A phenylalanine stood on a helix at this site, close to a strand whose backbone was open to hydrogen bonding and to a loop bearing a leucine. The target was a RidA family protein from an unclassified Pseudomonas, and the binder was a nanobody. Every structure here was modelled, and every gain, loss or tie in binding was a computed judgment rather than a measurement.

Target sequence: MILPAGSTRARANDLEGDTASQTRETLRNIESLLAQAGTDKARILSATIYLRDIATDFAAMNGVCDEWLPLGSAPARATVQATLCDPRMRVEISVIAAANA

Starting nanobody, the initial lead: QVQLVESGGGLVQAGGSLRLSCAVSGRNLIIDSAGWFRQAPGKEREFVATIRASSGSTLYADSVKGRFTISRDTAKNMVFLQMNSLKIEDTALYYCAVRGATYDPEVGVYNSSYYWGQGTQVTVSS

Folding the sequences together gives this model.
Amino acid sequence: MILPAGSTRARANDLEGDTASQTRETLRNIESLLAQAGTDKARILSATIYLRDIATDFAAMNGVCDEWLPLGSAPARATVQATLCDPRMRVEISVIAAANA
Amino acid sequence: QVQLVESGGGLVQAGGSLRLSCAVSGRNLIIDSAGWFRQAPGKEREFVATIRASSGSTLYADSVKGRFTISRDTAKNMVFLQMNSLKIEDTALYYCAVRGATYDPEVGVYNSSYYWGQGTQVTVSS
């Protein structure tokens, strides 16, 4: 059963870190936003990841995300290269999650 | 482009053992995790086991813990399920699955999703 979904988008506050560090902080910010919306990361239905430099940073971003997601139920994900609004920003993440019943 | 081919299914007596194999192929595939699912007649597909590619950590369904073991051969890109102490209730079509990322250079995107095999039949008789 699919419940009503909502979206949330985040980036790191500390832009001096590398891609792995920025990804971890971005995911913590997403967890906080999902909790405010009454849901959690196990309810994520899909994710879109924007990388400043996909060739250089995909592996680091992917490793952090894979460890963060539940085994056996990870959502579909698309990762693309994008010009982000600050040259130090390496990653931005948007998720769609189901609401809790 | 991504292909998963299961083998090793068949007929086995209760209490016996069977080893399933899954050959994984695909250009530009980054595997995050691999696993096995099964579907008995008249039932929904259910999770059996998964293994994380990076750490080797595993997760099993309660119904198979202690009896089944998932493993990988990373050099050969193979996934295995060792099934011991088989029960009649283990009879099902067993599917190999991987969670992974493929790069589409025409669009410039990595797509991360699950990829599924066709399944191999396991039948446990009394």
């Amino acid at each position: 059963m699919i419940l009503p979904a909502g979206s949330t988008r985040a980036r790191a506050n500390d832009l001096e870190g590398d891609t792995a560090s920025q990804t971890r902080e971005t995911l913590r910010n997403i967890e906080s936003l999902l909790a405010q919306a009454g849901t959690d990361k196990a309810r994520i239905l899909s994710a879109t990841i924007y990388l400043r430099d996909i060739a250089t940073d995909f592996a680091a971003m992917n490793g952090v995300c894979d460890e963060w997601l539940p085994l056996g139920s990870a959502p579909a994900r698309a990762t693309v290269q994008a010009t982000l609004c600050d040259p130090r920003m390496r990653v931005e993440i948007s998720v769609i999650a189901a609401a809790n019943a | 482009q991504v292909q998963l081919v299961e083998s090793g299914g068949g007929l086995v007596q209760a209490g016996g053992s069977l080893r399933l194999s899954c050959a994984v192929s695909g250009r530009n595939l980054i595997i995050d995790s691999a696993g096995w699912f099964r579907q008995a007649p008249g039932k929904e597909r259910e999770f059996v086991a998964t293994i994380r590619a990076s750490s080797g950590s595993t997760l099993y369904a309660d119904s198979v813990k202690g009896r089944f073991t998932i493993s990988r051969d990373t050099a050969k890109n193979m996934v295995f399920l060792q099934m011991n102490s088989l029960k009649i209730e283990d009879t099902a079509l067993y599917y190999c699955a991987v969670r992974g990322a493929t790069y589409d250079p025409e669009v410039g995107v990595y797509n991360s999703s699950y990829y599924w095999g066709q399944g191999t039949q396991v039948t446990v008789s009394s």

Residues are numbered sequentially along each chain, not by an antibody scheme. Mutated residues always belong to the nanobody, and their contact partners to the target.

The first mutant was D32E+V109Y. In CDR1, Asp32 hydrogen-bonded to the target's Asn62 and rested against the similarly charged Asp66, while Val109 in CDR3 packed on Ala78 and Val80. The predicted effect was negative. Glu32 kept the Asn62 bond and formed a salt bridge with Arg77, but remained near Asp66, and Tyr109 found no new partners. Elsewhere, the nanobody's Ser54 gained a bond to Asp66 and its Tyr114 lost one to Gly72. Lingering repulsion or extra bulk may have been responsible, but the two mutations could not be separated.

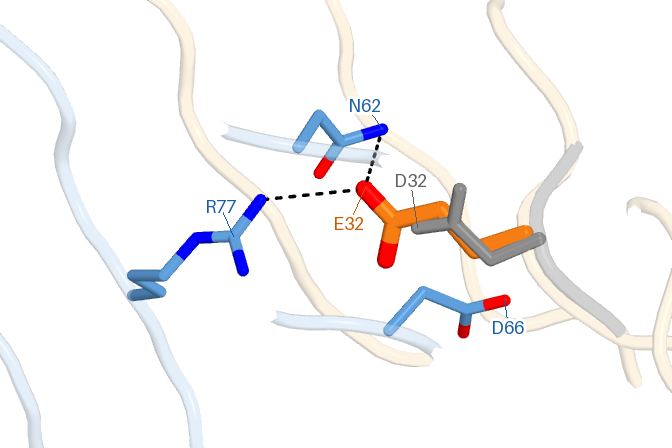
D32E beside the target's Asn62, Asp66 and Arg77, with the old side chain gray, the new one orange and target residues blue. In every panel, a dashed line is a polar contact in that particular model; the text follows the consensus of the predictions, so the two can differ.

R52E+Y110P changed both CDR2 and CDR3. Arg52 made a salt bridge with Asp66, bonded to its backbone and lay against Glu67 and Leu71. Tyr110 covered Ile54 and the helix phenylalanine, Phe58, and paired backbone to backbone with Thr79. The predicted effect was strongly negative, and no reliable complex emerged. Either change could plausibly have done this: glutamate would face an acidic patch, and proline lacks both an aromatic ring and the backbone NH used in strand pairing.

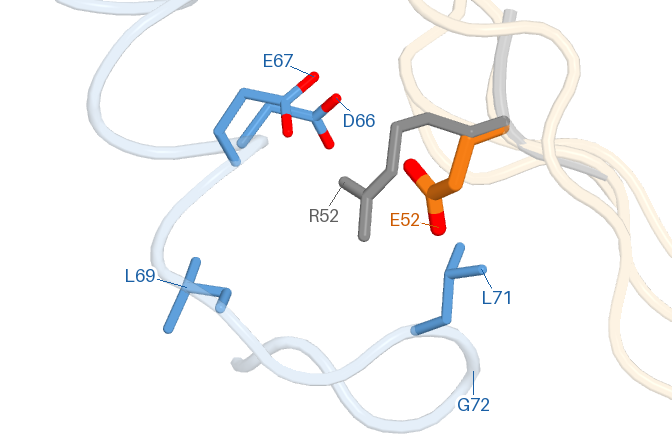
R52E, overlaid on the lead's pose, with the target's Asp66, Glu67, Leu69, Leu71 and Gly72.

Y110F removed only the hydroxyl from the tyrosine that lay on Ile54 and Phe58. In the prediction this was neutral. Phe110 kept the same packing and the backbone bond to Thr79, suggesting that the hydroxyl contributed little.

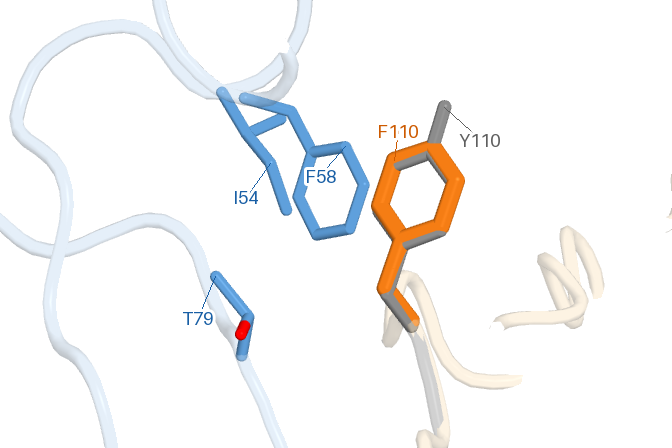
Y110F with the target's Ile54, Phe58 and Thr79.

D32S shortened and neutralized the residue that bonded to Asn62 and sat against Asp66. Predicted binding hardly moved. Ser32 hydrogen-bonded to Asp66 instead of Asn62, and the nanobody's Arg52 lost its salt bridge. Relief from charge repulsion may have been offset by those losses.

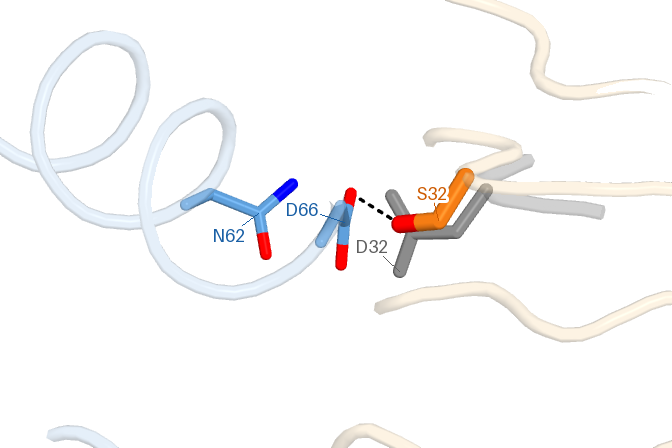
D32S with the target's Asn62 and Asp66.

In R99Y+S112N, both mutations fell in CDR3. Arg99 touched Ala74 and bonded to the Pro75 backbone, but lay near another positive charge, Arg77. Ser112 packed on Arg77 and paired with its backbone. The predicted effect was positive, and this mutant became the current lead. Tyr99 kept the Ala74 and Pro75 contacts and replaced the like-charge encounter with a hydrogen bond to Arg77. Asn112 preserved the backbone pairing and also reached Asn62. Both looked chemically helpful, though neither was tested alone.

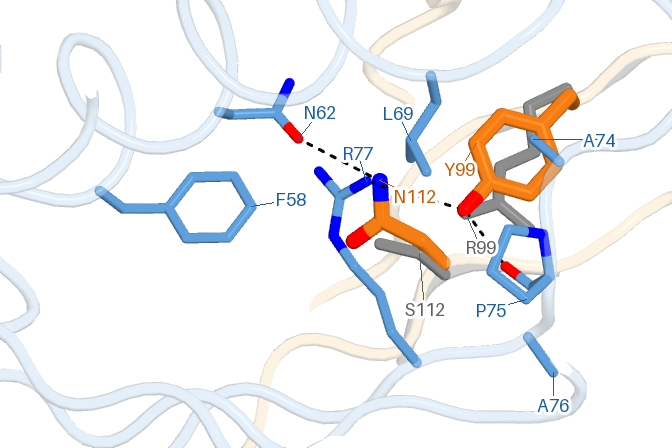
R99Y+S112N among the target's Phe58, Asn62, Ala74, Pro75 and Arg77.

Y99R+N112H revisited those positions, where Tyr99 bonded to Pro75 and Arg77, and Asn112 linked Asn62 with Arg77. Here the predicted effect was negative. His112 bonded to Asn62 and Arg77 and touched Phe58, and the nanobody's Asp32 gained a salt bridge to Arg77. However, Arg99 brought back the opposing positive charges, and the nanobody's Ala101 lost contact with Phe58. Repulsion or crowding may have outweighed the added bonds.

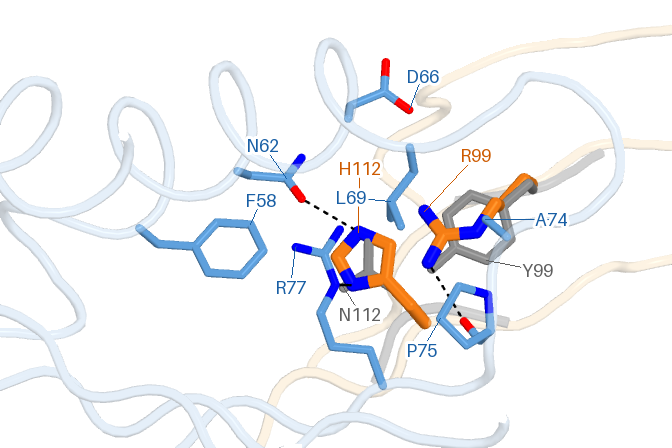
Y99R+N112H with the target's Phe58, Asn62, Asp66, Pro75 and Arg77.

S57K altered a CDR2 serine that only grazed Leu71. The predicted effect was negligible, and the mutation was set aside. Lys57 was just as peripheral, although the nanobody's Arg52 picked up packing against Glu67.

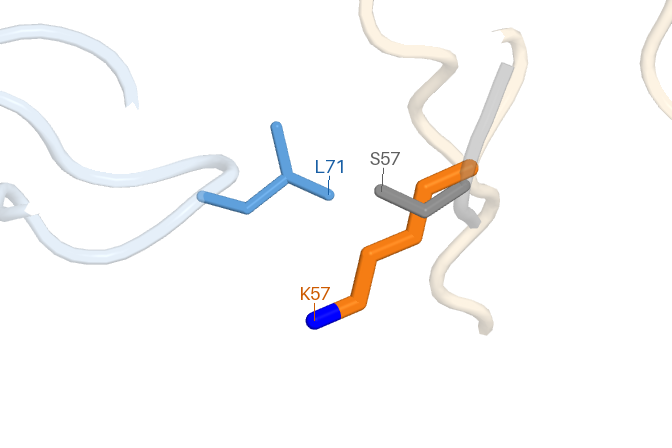
S57K near the target's Leu71.

Y114L replaced a CDR3 tyrosine that hydrogen-bonded to the loop backbone at Gly72 and Ser73. The mutant was predicted to bind about as well as the current lead. Leu114 gave up those bonds and leaned on Ala74, while the nanobody's Arg52 and Asn112 gained bonds to the Leu69 backbone and Arg77, respectively. The tyrosine's bonds therefore seemed replaceable.

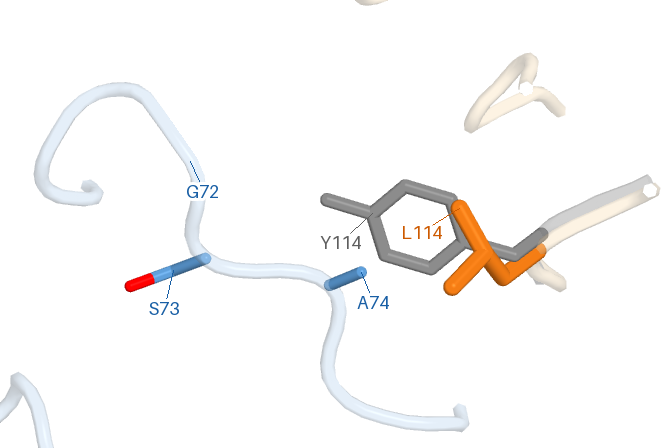
Y114L beside the target's Gly72, Ser73 and Ala74.

Y99F+Y110N changed the tyrosine that met Ala74, Pro75 and Arg77 along with the one covering Ile54 and Phe58. A large negative effect was predicted, with no trustworthy pose to inspect. Phe99 could not have made the hydroxyl's hydrogen bonds, and Asn110 offered little hydrophobic surface, but this mutant alone could not apportion the damage.

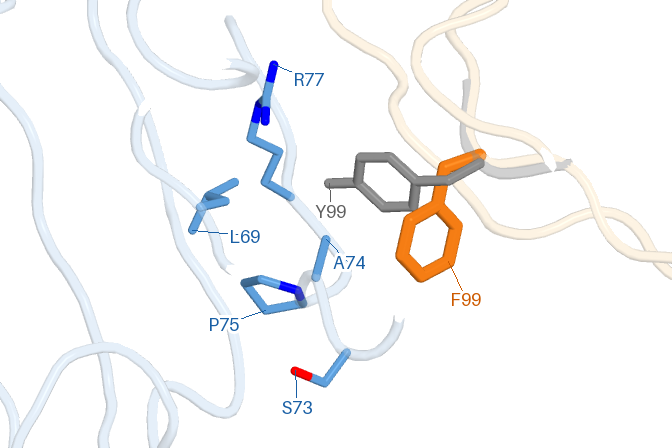
Y99F, overlaid on the lead's pose, with the target's Leu69, Ser73, Ala74, Pro75 and Arg77.

Y110N was then made by itself, again removing the ring from Ile54 and Phe58. Its predicted effect was also strongly negative. Asn110 still touched Phe58 and kept the Thr79 backbone bond, but no longer reached Ile54. New packing by the nanobody's Arg52 on Glu67 and Val109 on Thr79 did not compensate. Since phenylalanine had been tolerated, the likely requirement was a large ring over this hydrophobic patch, and its loss could have sufficed to explain the preceding mutant.

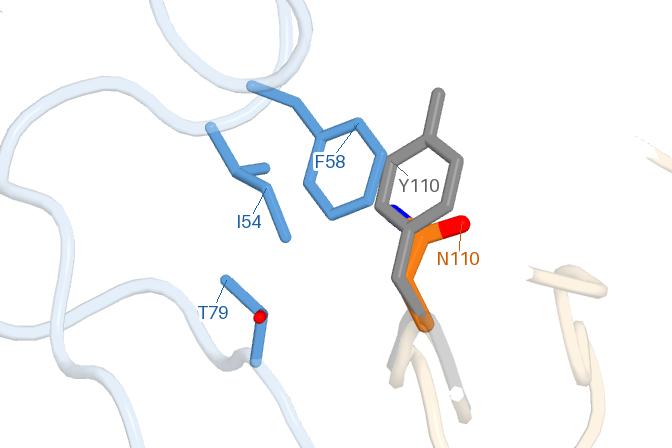
Y110N with the target's Ile54, Phe58 and Thr79.

D32N+S57K combined a change to the aspartate between Asn62 and Asp66 with the lysine substitution at the fringe of Leu71. The prediction showed a positive effect, making this the current lead. Asn32 kept the Asn62 bond and the packing on Asp66 without the negative charge, while Lys57 remained marginal. Because S57K alone had been neutral, D32N was the likelier contributor. Unlike serine, asparagine removed the repulsion while preserving the original contacts.

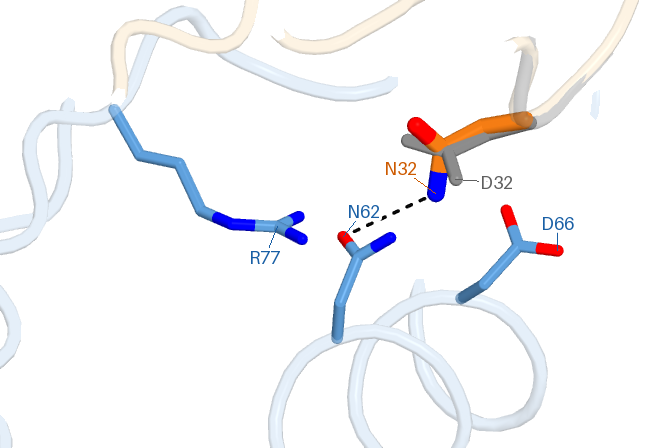
D32N with the target's Asn62, Asp66 and Arg77.

L59V+Y110E trimmed a CDR2 leucine that packed on Leu71 and put an acid in place of the ring on Ile54 and Phe58. The predicted effect was severely negative, and the complex could not be modelled with confidence. A charge on the hydrophobic patch was the probable cause, given the Y110N result, though the shorter Val59 may have contributed.

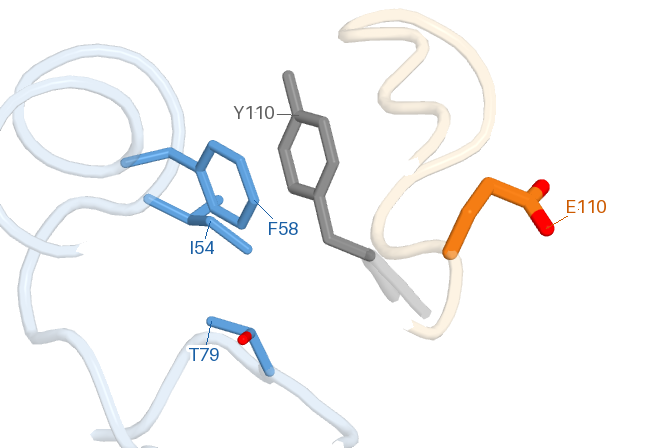
Y110E with the target's Ile54, Phe58 and Thr79.

N111M+Y114T changed Asn111, which only brushed Arg77 and Ala78, and Tyr114, which in this lead bonded to the Gly72 backbone. Together they were predicted to be neutral. Met111 packed on Ala78, whereas Thr114 lost the bond and scarcely reached Ala74. The nanobody's Arg52, Ser54 and Asn112 gained bonds to the Leu69 backbone, Glu67 and Arg77, respectively. Once more, small adjustments seemed to cover for the missing tyrosine.

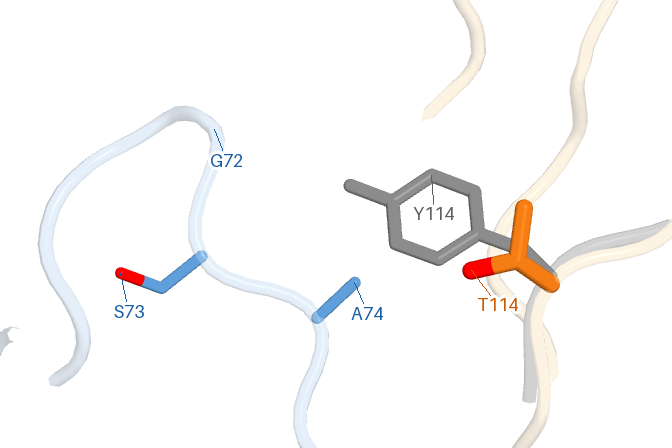
Y114T beside the target's Gly72, Ser73 and Ala74.

N112W put the largest side chain where asparagine bonded to Asn62 and paired with the Arg77 backbone. This had a sharply negative predicted effect and left no dependable pose. The indole was probably too large for the space between the target's helix and strand.

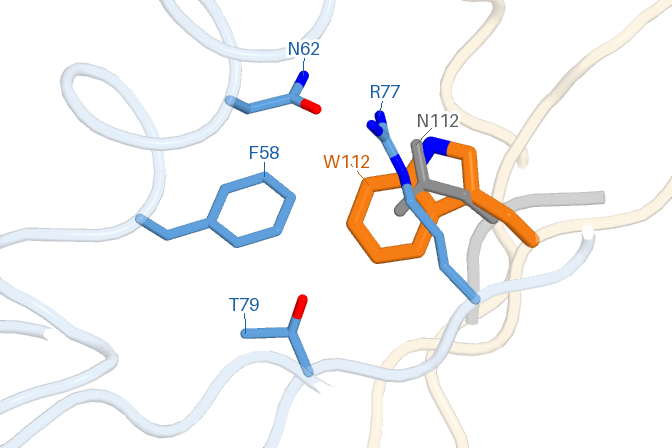
N112W with the target's Phe58, Asn62, Arg77 and Thr79.

T58V+N112L made two polar residues hydrophobic: the nanobody's Thr58, in slight contact with Leu71, and the same Asn112 spanning Asn62 and Arg77. The predicted effect was negative. Val58 stayed at the margin, and Leu112 retained the Arg77 contacts but could not bond to Asn62. That lost bond was the most visible explanation, although T58V was not tested separately.

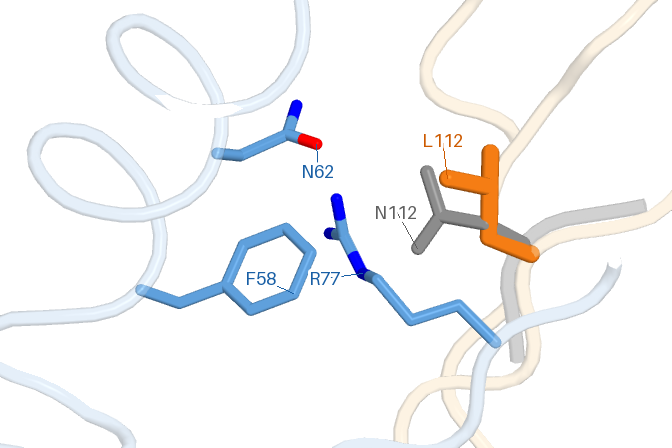
N112L with the target's Phe58, Asn62 and Arg77.

S113Q changed a CDR3 serine with no consistent contact with the target. A positive effect was predicted, and the mutant took over as the current lead. Gln113 made no consistent contact either, so the interface contacts did not explain the gain.

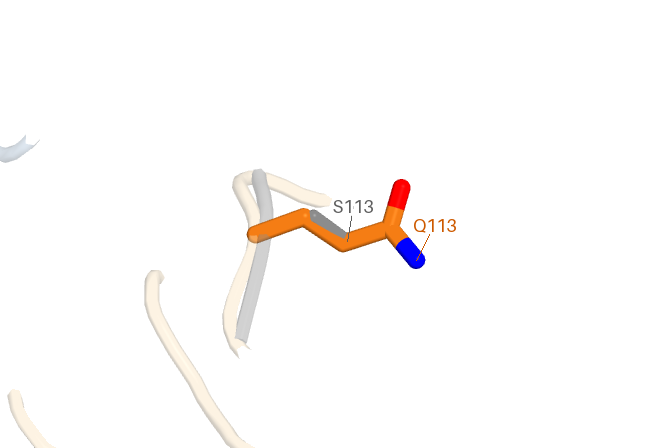
S113Q, with no target residue close enough to be drawn.

G108L+N111D altered Gly108, which skimmed Ile54, Thr79, Val80 and Gln81, and Asn111, at the edge of Arg77 and Ala78. The predicted effect was essentially nil, so the lead stood. Both new side chains remained peripheral, Asp111 formed no salt bridge with Arg77, and the nanobody's Val109 lost its packing on Ala78.

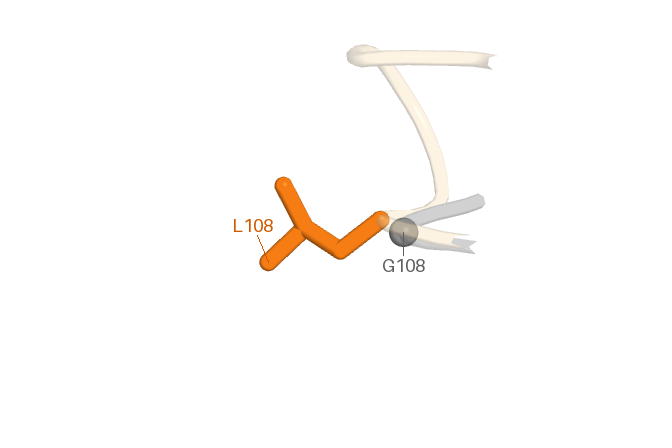
G108L, with no target residue near enough to be shown.

The best design overall was thus D32N+S57K+R99Y+S112N+S113Q. It was predicted to bind far better than the starting nanobody, and its interface was modelled with confidence.

Final sequence: QVQLVESGGGLVQAGGSLRLSCAVSGRNLIINSAGWFRQAPGKEREFVATIRASSGKTLYADSVKGRFTISRDTAKNMVFLQMNSLKIEDTALYYCAVYGATYDPEVGVYNNQYYWGQGTQVTVSS

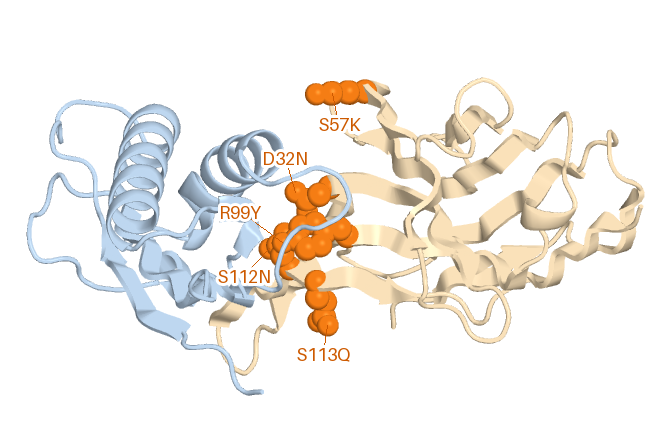
The final complex, with the target pale blue, the nanobody pale orange and side chains that differ from the start as orange spheres.

The predictions favored, above all, an aromatic ring at nanobody position 110, either tyrosine or phenylalanine, over the target's Ile54 and Phe58. Around it, the modelled interface held backbone pairing from nanobody positions 110 and 112 to Thr79 and Arg77, with the nanobody's Ile30 and Ala101 on Phe58, Val109 on Ala78 and Val80, and Thr50 and Leu59 on Leu71. The target's Asn62 was best served by compact, neutral amides at nanobody positions 32 and 112. Charge preferences appeared local: the best design kept Arg52 against the acidic Asp66 and Glu67, but had an uncharged tyrosine at 99, near Arg77. Nanobody positions 57, 108, 111 and 114 seemed tolerant, and glutamine at 113 was favored for no evident reason. The predictions argued against a small polar residue, an acid or proline at 110, against tryptophan and probably leucine at 112, and against setting like charges beside the target's Asp66 or Arg77.